# Designing a minibinder for a flavodoxin-like protein

The starting design is a helical minibinder of 93 residues with no reliably predicted position on its target, a flavodoxin-like domain-containing protein from Lactobacillaceae.

Target: MPQTKTAVVYFSVSGRTQTAAEAVGRYLQLTPVRLKAKDPYPTTGFQQLVARTDAENEQRELPDFDPVDVSQVETLYLGFPTWYHQPPRLIQNFLTTTQLAGKTVVPFVTSASSRVTESLPYLKEWAEAGNFKIQDSFTANTPDEIATGLKDDFPL

Starting binder: MKFPKTLKAFMKLAKKEKNYLPGEEKKIAEKVLKLMDKGEYSYKEYKELVSSSKELIKRLADPEFRKKYSEKKDAIDAVLTMAKIAWSLLTYN

The predicted pose of the binder on its target:
């Protein structure tokens, strides 16, 4: 028997989304798995991060990532920051190229002033194309938001 | 109107539009833009950029401020949008 049908995967550059993913993992009793870009994002240089993300947008680049095995997963909690009022292009690549058909994805996002609702139209478009579901997404900027989002995800 | 797709382009727009802001908000926007133009930051400079960006967002999003300066809506929106993108890239990754 597989040990878990639920997984937590996250993308983080400076650690803020990682902190959210660790809180989600503690609630679910799961160890989060980091989605790693093959070409790592700069972690300390703001202008370098801007140059990298601006180039991604100008070139419509979908950055490649190290594989994450989701073959046994039924429900995937997916954490990411909000860049330019949408999911990072790395997350677009992950969601559009990973075999997710029949699975449920629960996005949790971190952002300065945005809510998960800014990312939802993109996520729903990709879910329709990939035959997976987006469900019970939440903004994860604070411990209270995380706790509320997790309690609402599994009504009994 | 139509917003740019890159932070670099938002910064260019904000450099023009900040000139229509009231003096105190213009000064904060100028500080944010100057700090963002630096390639590398000391710890002190990084903290100043984060705190100034947060203050700029707070002021430009304030409903009473926006009501008082409603004729400057386009300038406020341009600078506010730039600051939100920058602050998210600075702090919420």
């Amino acid at each position: 028997m597989p040990q878990t049908k639920t997984a937590v995967v996250y993308f983080s550059v400076s650690g803020r989304t990682q902190t959210a993913a660790e809180a989600v993992g503690r609630y679910l009793q799961l160890t989060p798995v980091r989605l790693k870009a093959k070409d790592p994002y700069p972690t300390t240089g703001f202008q370098q991060l801007v140059a990298r993300t601006d180039a991604e947008n100008e070139q419509r680049e979908l950055p490649d990532f190290d594989p994450v095995d989701v073959s046994q997963v039924e429900t995937l909690y997916l954490g990411f920051p909000t860049w330019y009022h949408q999911p990072p292009r790395l997350i677009q690549n992950f969601l559009t190229t990973t075999q997710l058909a029949g699975k449920t994805v629960v996005p949790f996002v971190t952002s300065a002033s945005s809510r998960v609702t800014e990312s939802l139209p993109y996520l729903k478009e990709w879910a329709e194309a990939g035959n997976f579901k987006i469900q019970d997404s939440f903004t994860a900027n604070t411990p209270d938001e995380i706790a509320t989002g997790l309690k609402d995800d599994f009504p009994l | 109107m139509k917003f740019p797709k890159t932070l670099k382009a938002f910064m260019k727009l904000a450099k023009k539009e900040k000139n229509y802001l009231p003096g105190e908000e213009k000064k904060i926007a100028e500080k944010v833009l100057k700090l963002m133009d630096k390639g590398e930051y000391s710890y002190k400079e990084y903290k100043e950029l984060v705190s100034s960006s947060k203050e700029l967002i707070k002021r430009l999003a304030d409903p009473e401020f926006r009501k008082k300066y409603s004729e400057k809506k386009d300038a406020i929106d341009a600078v506010l949008t730039m600051a939100k993108i920058a602050w998210s890239l600075l702090t919420y990754n």

All structures and binding effects described here are computed, not measured. Mutations are always in the binder, and each variant is built from, and compared with, the best design so far.

1. Q: What do E to F at position 40 and Y to K at position 92 do? A: The pair is computed to be unfavorable and is dropped. Both sit in loops, but neither design has a dependable pose, so contacts cannot explain the result.

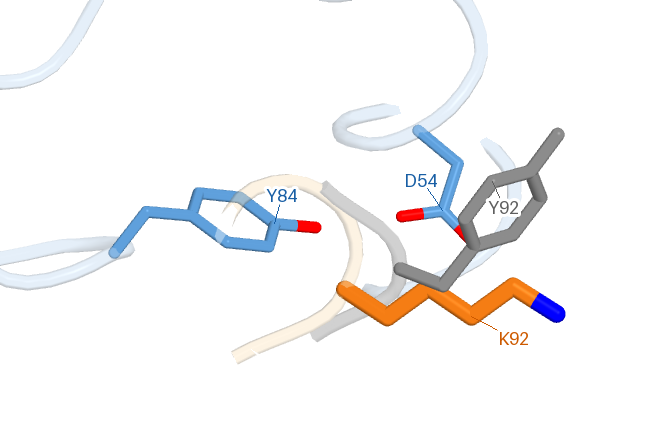
Y to K at position 92 near target D54 and Y84, with the old binder overlaid on the new pose, the old side chain gray, the new orange and target residues blue. Only one of the repeated predictions is pictured each time, with dashes for its possible hydrogen bonds; only those that persist from model to model count as bonds in the text.

2. Q: What about T to R at position 6, M to Y at position 36 and L to F at position 89? A: These mutations, in a loop, helix 2 and helix 5 respectively, are computed to be unfavorable together and are discarded. Placement remains uncertain, leaving the cause unknown.

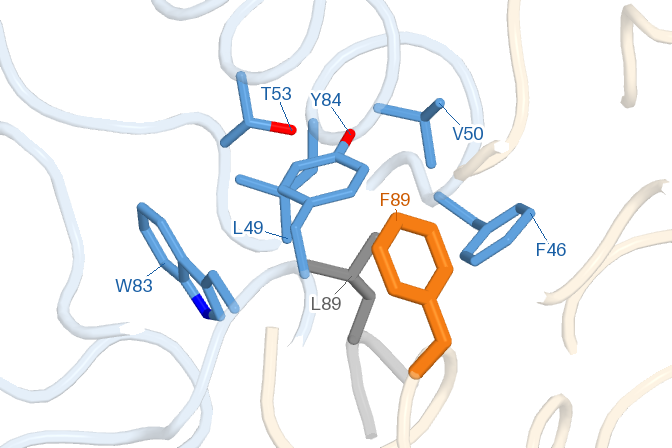
L to F at position 89, with target F46, W83 and Y84.

3. Q: How does L to M at position 89 fare? A: It is computed to be neutral, so leucine stays. Methionine is similarly hydrophobic and close in size, but there is still no settled interface to inspect.

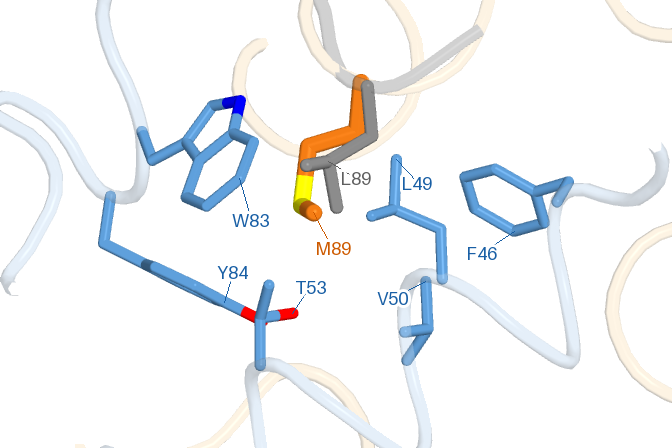
L to M at position 89, with target F46, W83 and Y84.

4. Q: What follows from Y to A at position 92? A: The modelled interface improves, and alanine is kept. The binder now takes a definite pose, with this loop residue resting against target S111 and its backbone hydrogen-bonding to target T110. A small side chain may allow a closer approach than tyrosine or the lysine tried earlier.

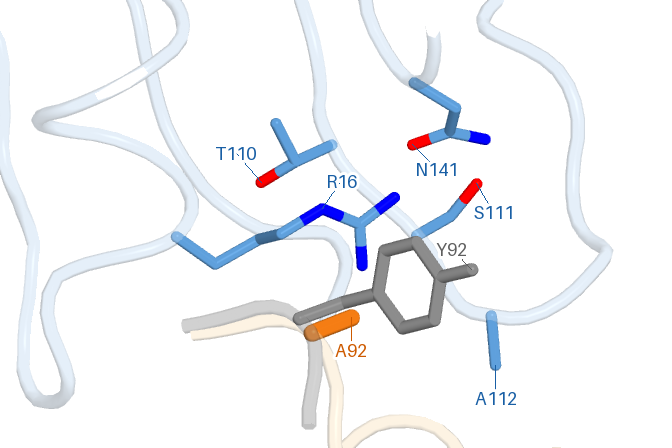
Y to A at position 92, with target R16, T110 and S111.

5. Q: And S to D at position 88? A: This helix 5 mutation is computed to be favorable and carries forward. Serine hydrogen-bonds to the backbone of target A112. Aspartate keeps that bond, adds others to target S114 and the S113 backbone, and lies against target S111. Its carboxylate probably suits the loop's backbone amides and hydroxyls, which are hydrogen-bond donors. Meanwhile, binder Y41 loses contact with target Q47.

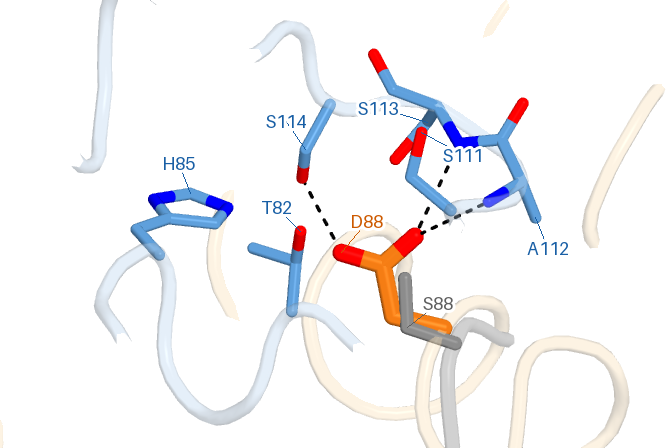
S to D at position 88, with target S111, A112, S113 and S114.

6. Q: What happens with Y to W at position 41 and T to D at position 91? A: The modelled interface improves, so both are adopted. Either aromatic at loop position 41 leans on target F46, and position 91, in helix 5, keeps its backbone hydrogen bond to target R16. Binder K84 gains a salt bridge to target E118, plus packing and a backbone bond with target S113. Backbone bonds from binder M36 and K38 to target Q47 disappear, as does binder L89's contact with target F46. This variant cannot separate the two mutations' effects.

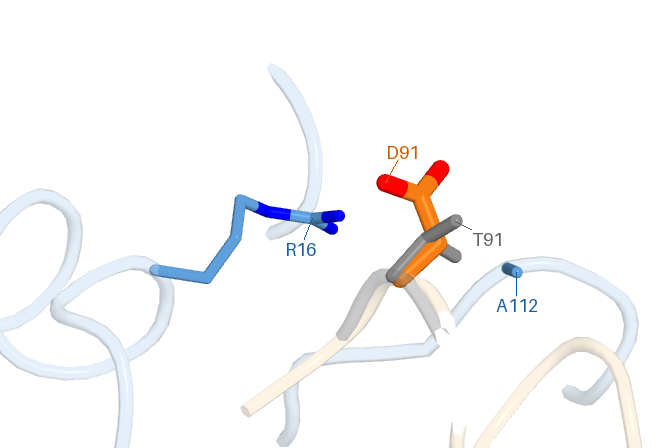
T to D at position 91, with target R16 and A112.

7. Q: What comes of L to I at position 7, D to T at position 37 and K to S at position 38? A: The modelled interface deteriorates, and none is kept. In helix 1, residue 7 trades target F46 for Y84 while holding target V50 and D54. The two helix 2 positions only graze target Q47, before and after. Binder K84 loses its salt bridge to target E118, which may contribute.

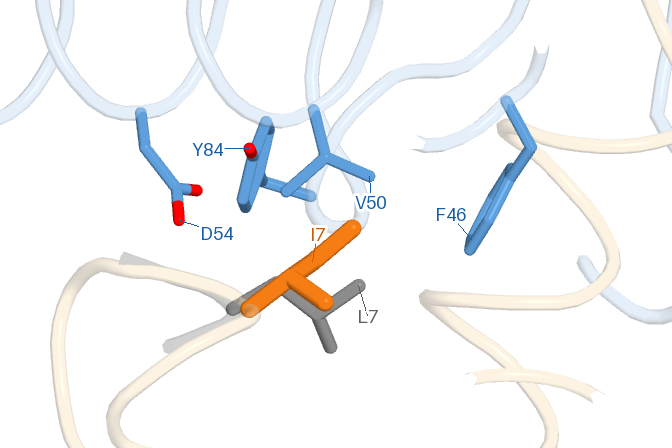
L to I at position 7, with target F46, V50, D54 and Y84.

8. Q: How about K to Y at position 38 with A to V at position 86? A: The combination is computed to be unfavorable and is set aside. Residue 38 gains a backbone hydrogen bond to target Q47, residue 86 in helix 5 still just brushes target F46, and binder L89 regains contact with that ring. These contacts do not explain the decline.

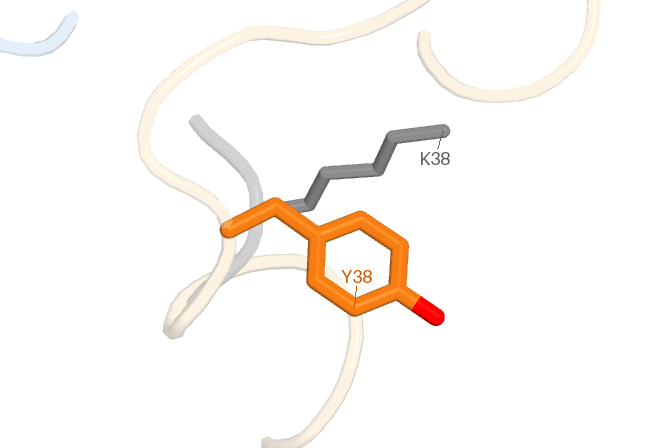
K to Y at position 38, with no target residue near enough to draw.

9. Q: What do M to L at position 36 and T to S at position 81 bring? A: Together they are computed to be favorable, and both stay. Leucine settles against target F46, which methionine hardly reaches, and residue 81 in helix 5 turns a glancing contact with target H85 into a backbone hydrogen bond. Either gain might outweigh the bonds that binder K84 and D88 lose to target S113.

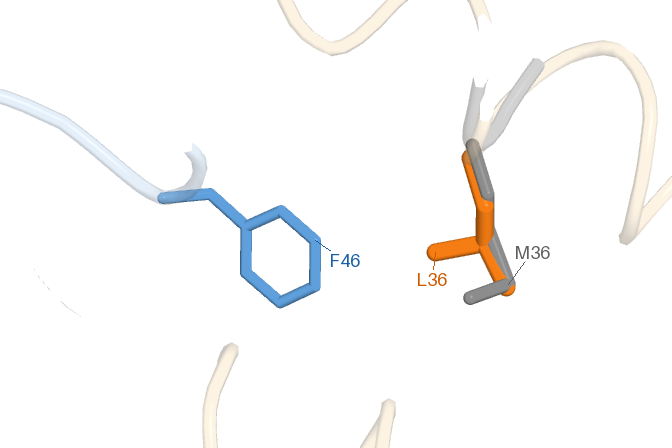
M to L at position 36, with target F46.

10. Q: What about K to L at position 38 and D to W at position 88? A: The modelled interface deteriorates sharply, and the pair is rejected. The binder no longer has a reliable pose. Because K38 only skims target Q47, the likelier cause is bulky tryptophan replacing aspartate's hydrogen bonds to the target's A112 to S114 stretch, though neither mutation is tested alone.

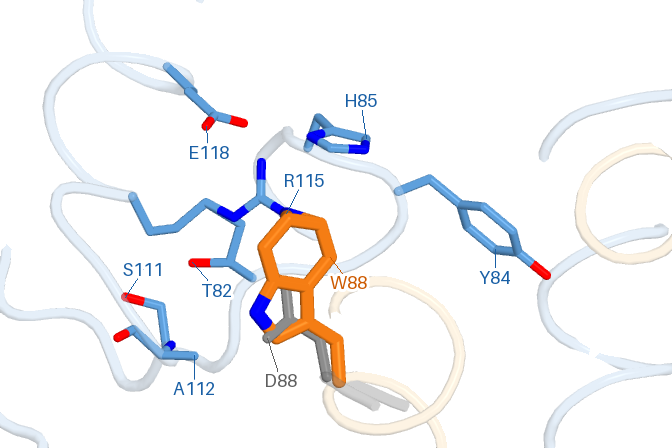
D to W at position 88, with target H85, S111 and A112.

11. Q: What does D to T at position 91 do by itself? A: The reversal is computed to be unfavorable, so the best design so far is unchanged. The residue's backbone hydrogen bond moves from target R16 to S14. Binder A92 gives up target T110 and gains V13 and W83, while binder K84 and D88 lose packing against target S113 and S111. This shift away from the serine-rich loop may be the cost, even though binder L89 picks up target F46.

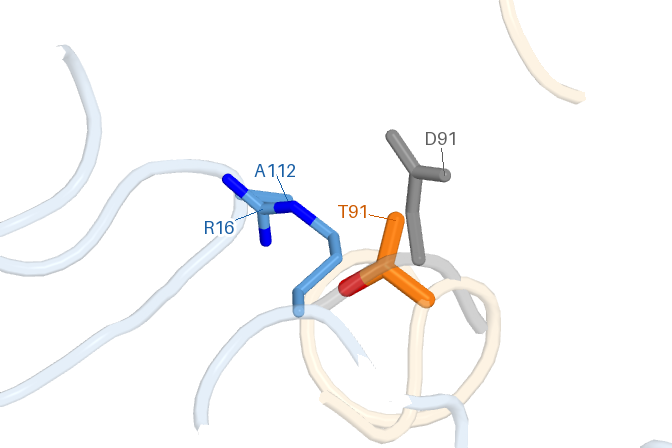
D to T at position 91, with target R16 and A112.

12. Q: How do G to K at position 23 and W to L at position 87 fare? A: The modelled interface holds about level, and neither is adopted. Position 23, in helix 2, has no lasting target contact either way. In helix 5, the smaller residue 87 keeps target A112 but loses S113, as do binder K84 and D88. A new bond between the backbones of binder N93 and target T17 may compensate.

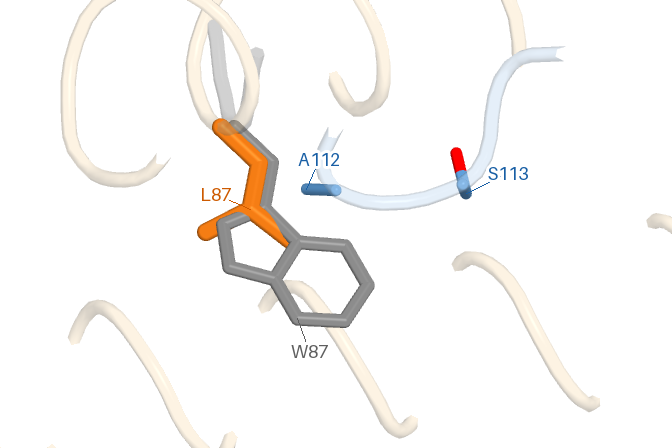
W to L at position 87, with target A112 and S113.

13. Q: What if F to R at position 10 joins W to L at position 87 and D to T at position 91? A: The trio is computed to be favorable and carries forward. In helix 1, arginine lightly touches target H85, whereas phenylalanine has no persistent contact, and binder S81 gains a hydrogen bond to that histidine. Residue 91 keeps its backbone bond to target R16. Binder residues 84, 87 and 88 lose target S113, and binder L7 loses target F46. Since the other two mutations brought no gain earlier, arginine plausibly helps, but it is not isolated.

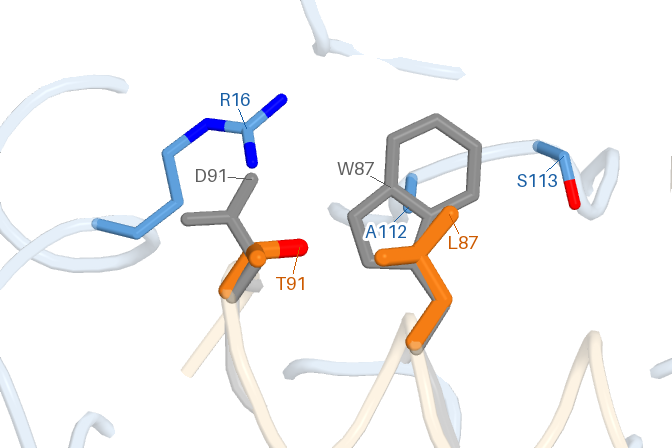
W to L at position 87 and D to T at position 91, with target R16, A112 and S113.

14. Q: What is the effect of L to G at position 89? A: It is computed to be strongly unfavorable, and leucine remains. Leucine nestles against target W83 and Y84, while the glycine variant cannot be placed with confidence. Glycine removes that hydrophobic packing and may also loosen helix 5.

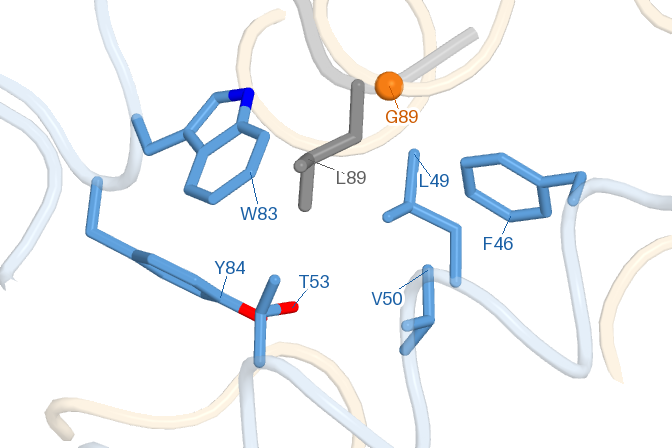
L to G at position 89, with target F46, W83 and Y84.

15. Q: And L to Y at position 36 with G to S at position 39? A: The computed effect is about neutral, so neither is retained. Tyrosine preserves the contact with target F46 and adds a backbone hydrogen bond to target Q47, which loop residue 39 still only grazes. Binder L89 also reaches target L49, yet the extra contacts bring no clear benefit.

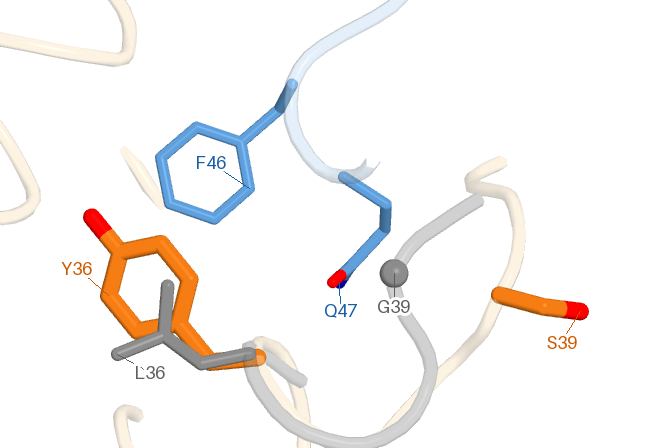
L to Y at position 36 and G to S at position 39, with target F46 and Q47.

16. Q: What happens with L to N at position 89? A: The modelled interface deteriorates greatly, and the mutation is dropped. The side chain leaves target W83 and Y84 for F46 and V50. Asparagine is near leucine in size, so its polar amide is probably a poor match for these hydrophobic surroundings. Binder N93 also loses its packing against target V13.

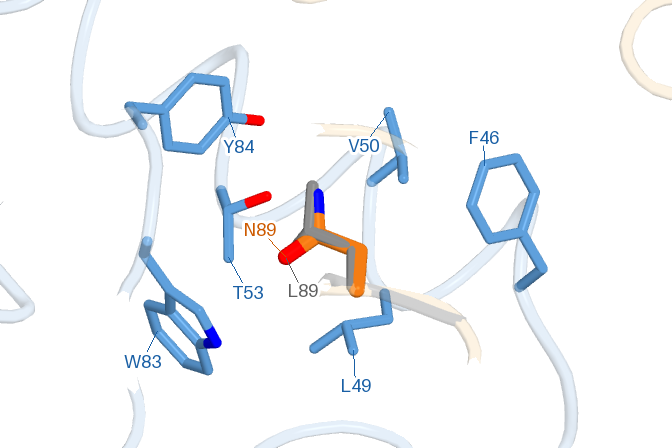
L to N at position 89, with target F46, V50, W83 and Y84.

The best design overall is variant 13, whose modelled interface is confidently placed and far better than the start. It carries R10, L36, W41, S81, L87, D88 and A92, with position 91 back at its original threonine.

Final binder: MKFPKTLKARMKLAKKEKNYLPGEEKKIAEKVLKLLDKGEWSYKEYKELVSSSKELIKRLADPEFRKKYSEKKDAIDAVLSMAKIALDLLTAN

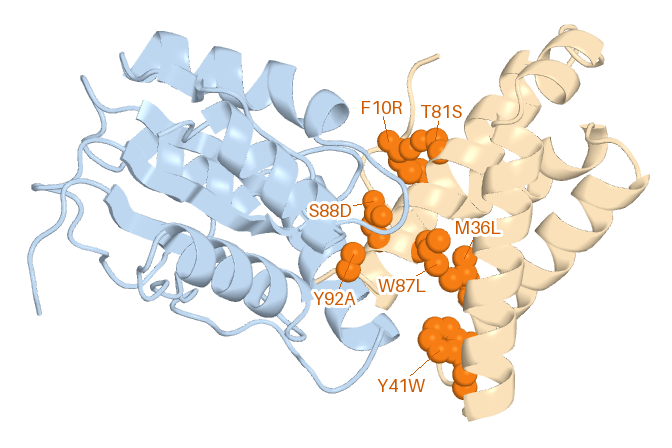
The final complex, with the target pale blue, the binder pale orange and side chains that differ from the start as orange spheres.

The predictions favor an interface carried by helix 5 and the tail after it. The clearest preferences are aspartate at binder position 88 to hydrogen-bond with the target's serine-rich loop, a leucine-like hydrophobe at 89 against target W83 and Y84, and a small residue at 92 beside target T110 and S111. The preference at 91 appears to depend on the accompanying mutations.

Around that core, the models place hydrophobic binder residues L36, W41 and L90 against target F46, binder S81's hydroxyl by target H85, and positive binder K84 opposite target E118. Binder residues 5 to 8 meet the target helix around D54, and binder N93 bonds to the target near V13 and W83, though these supporting roles are not tested singly. The predictions argue against glycine or asparagine at 89, tyrosine at 92 and, less certainly, a bulky aromatic at 88.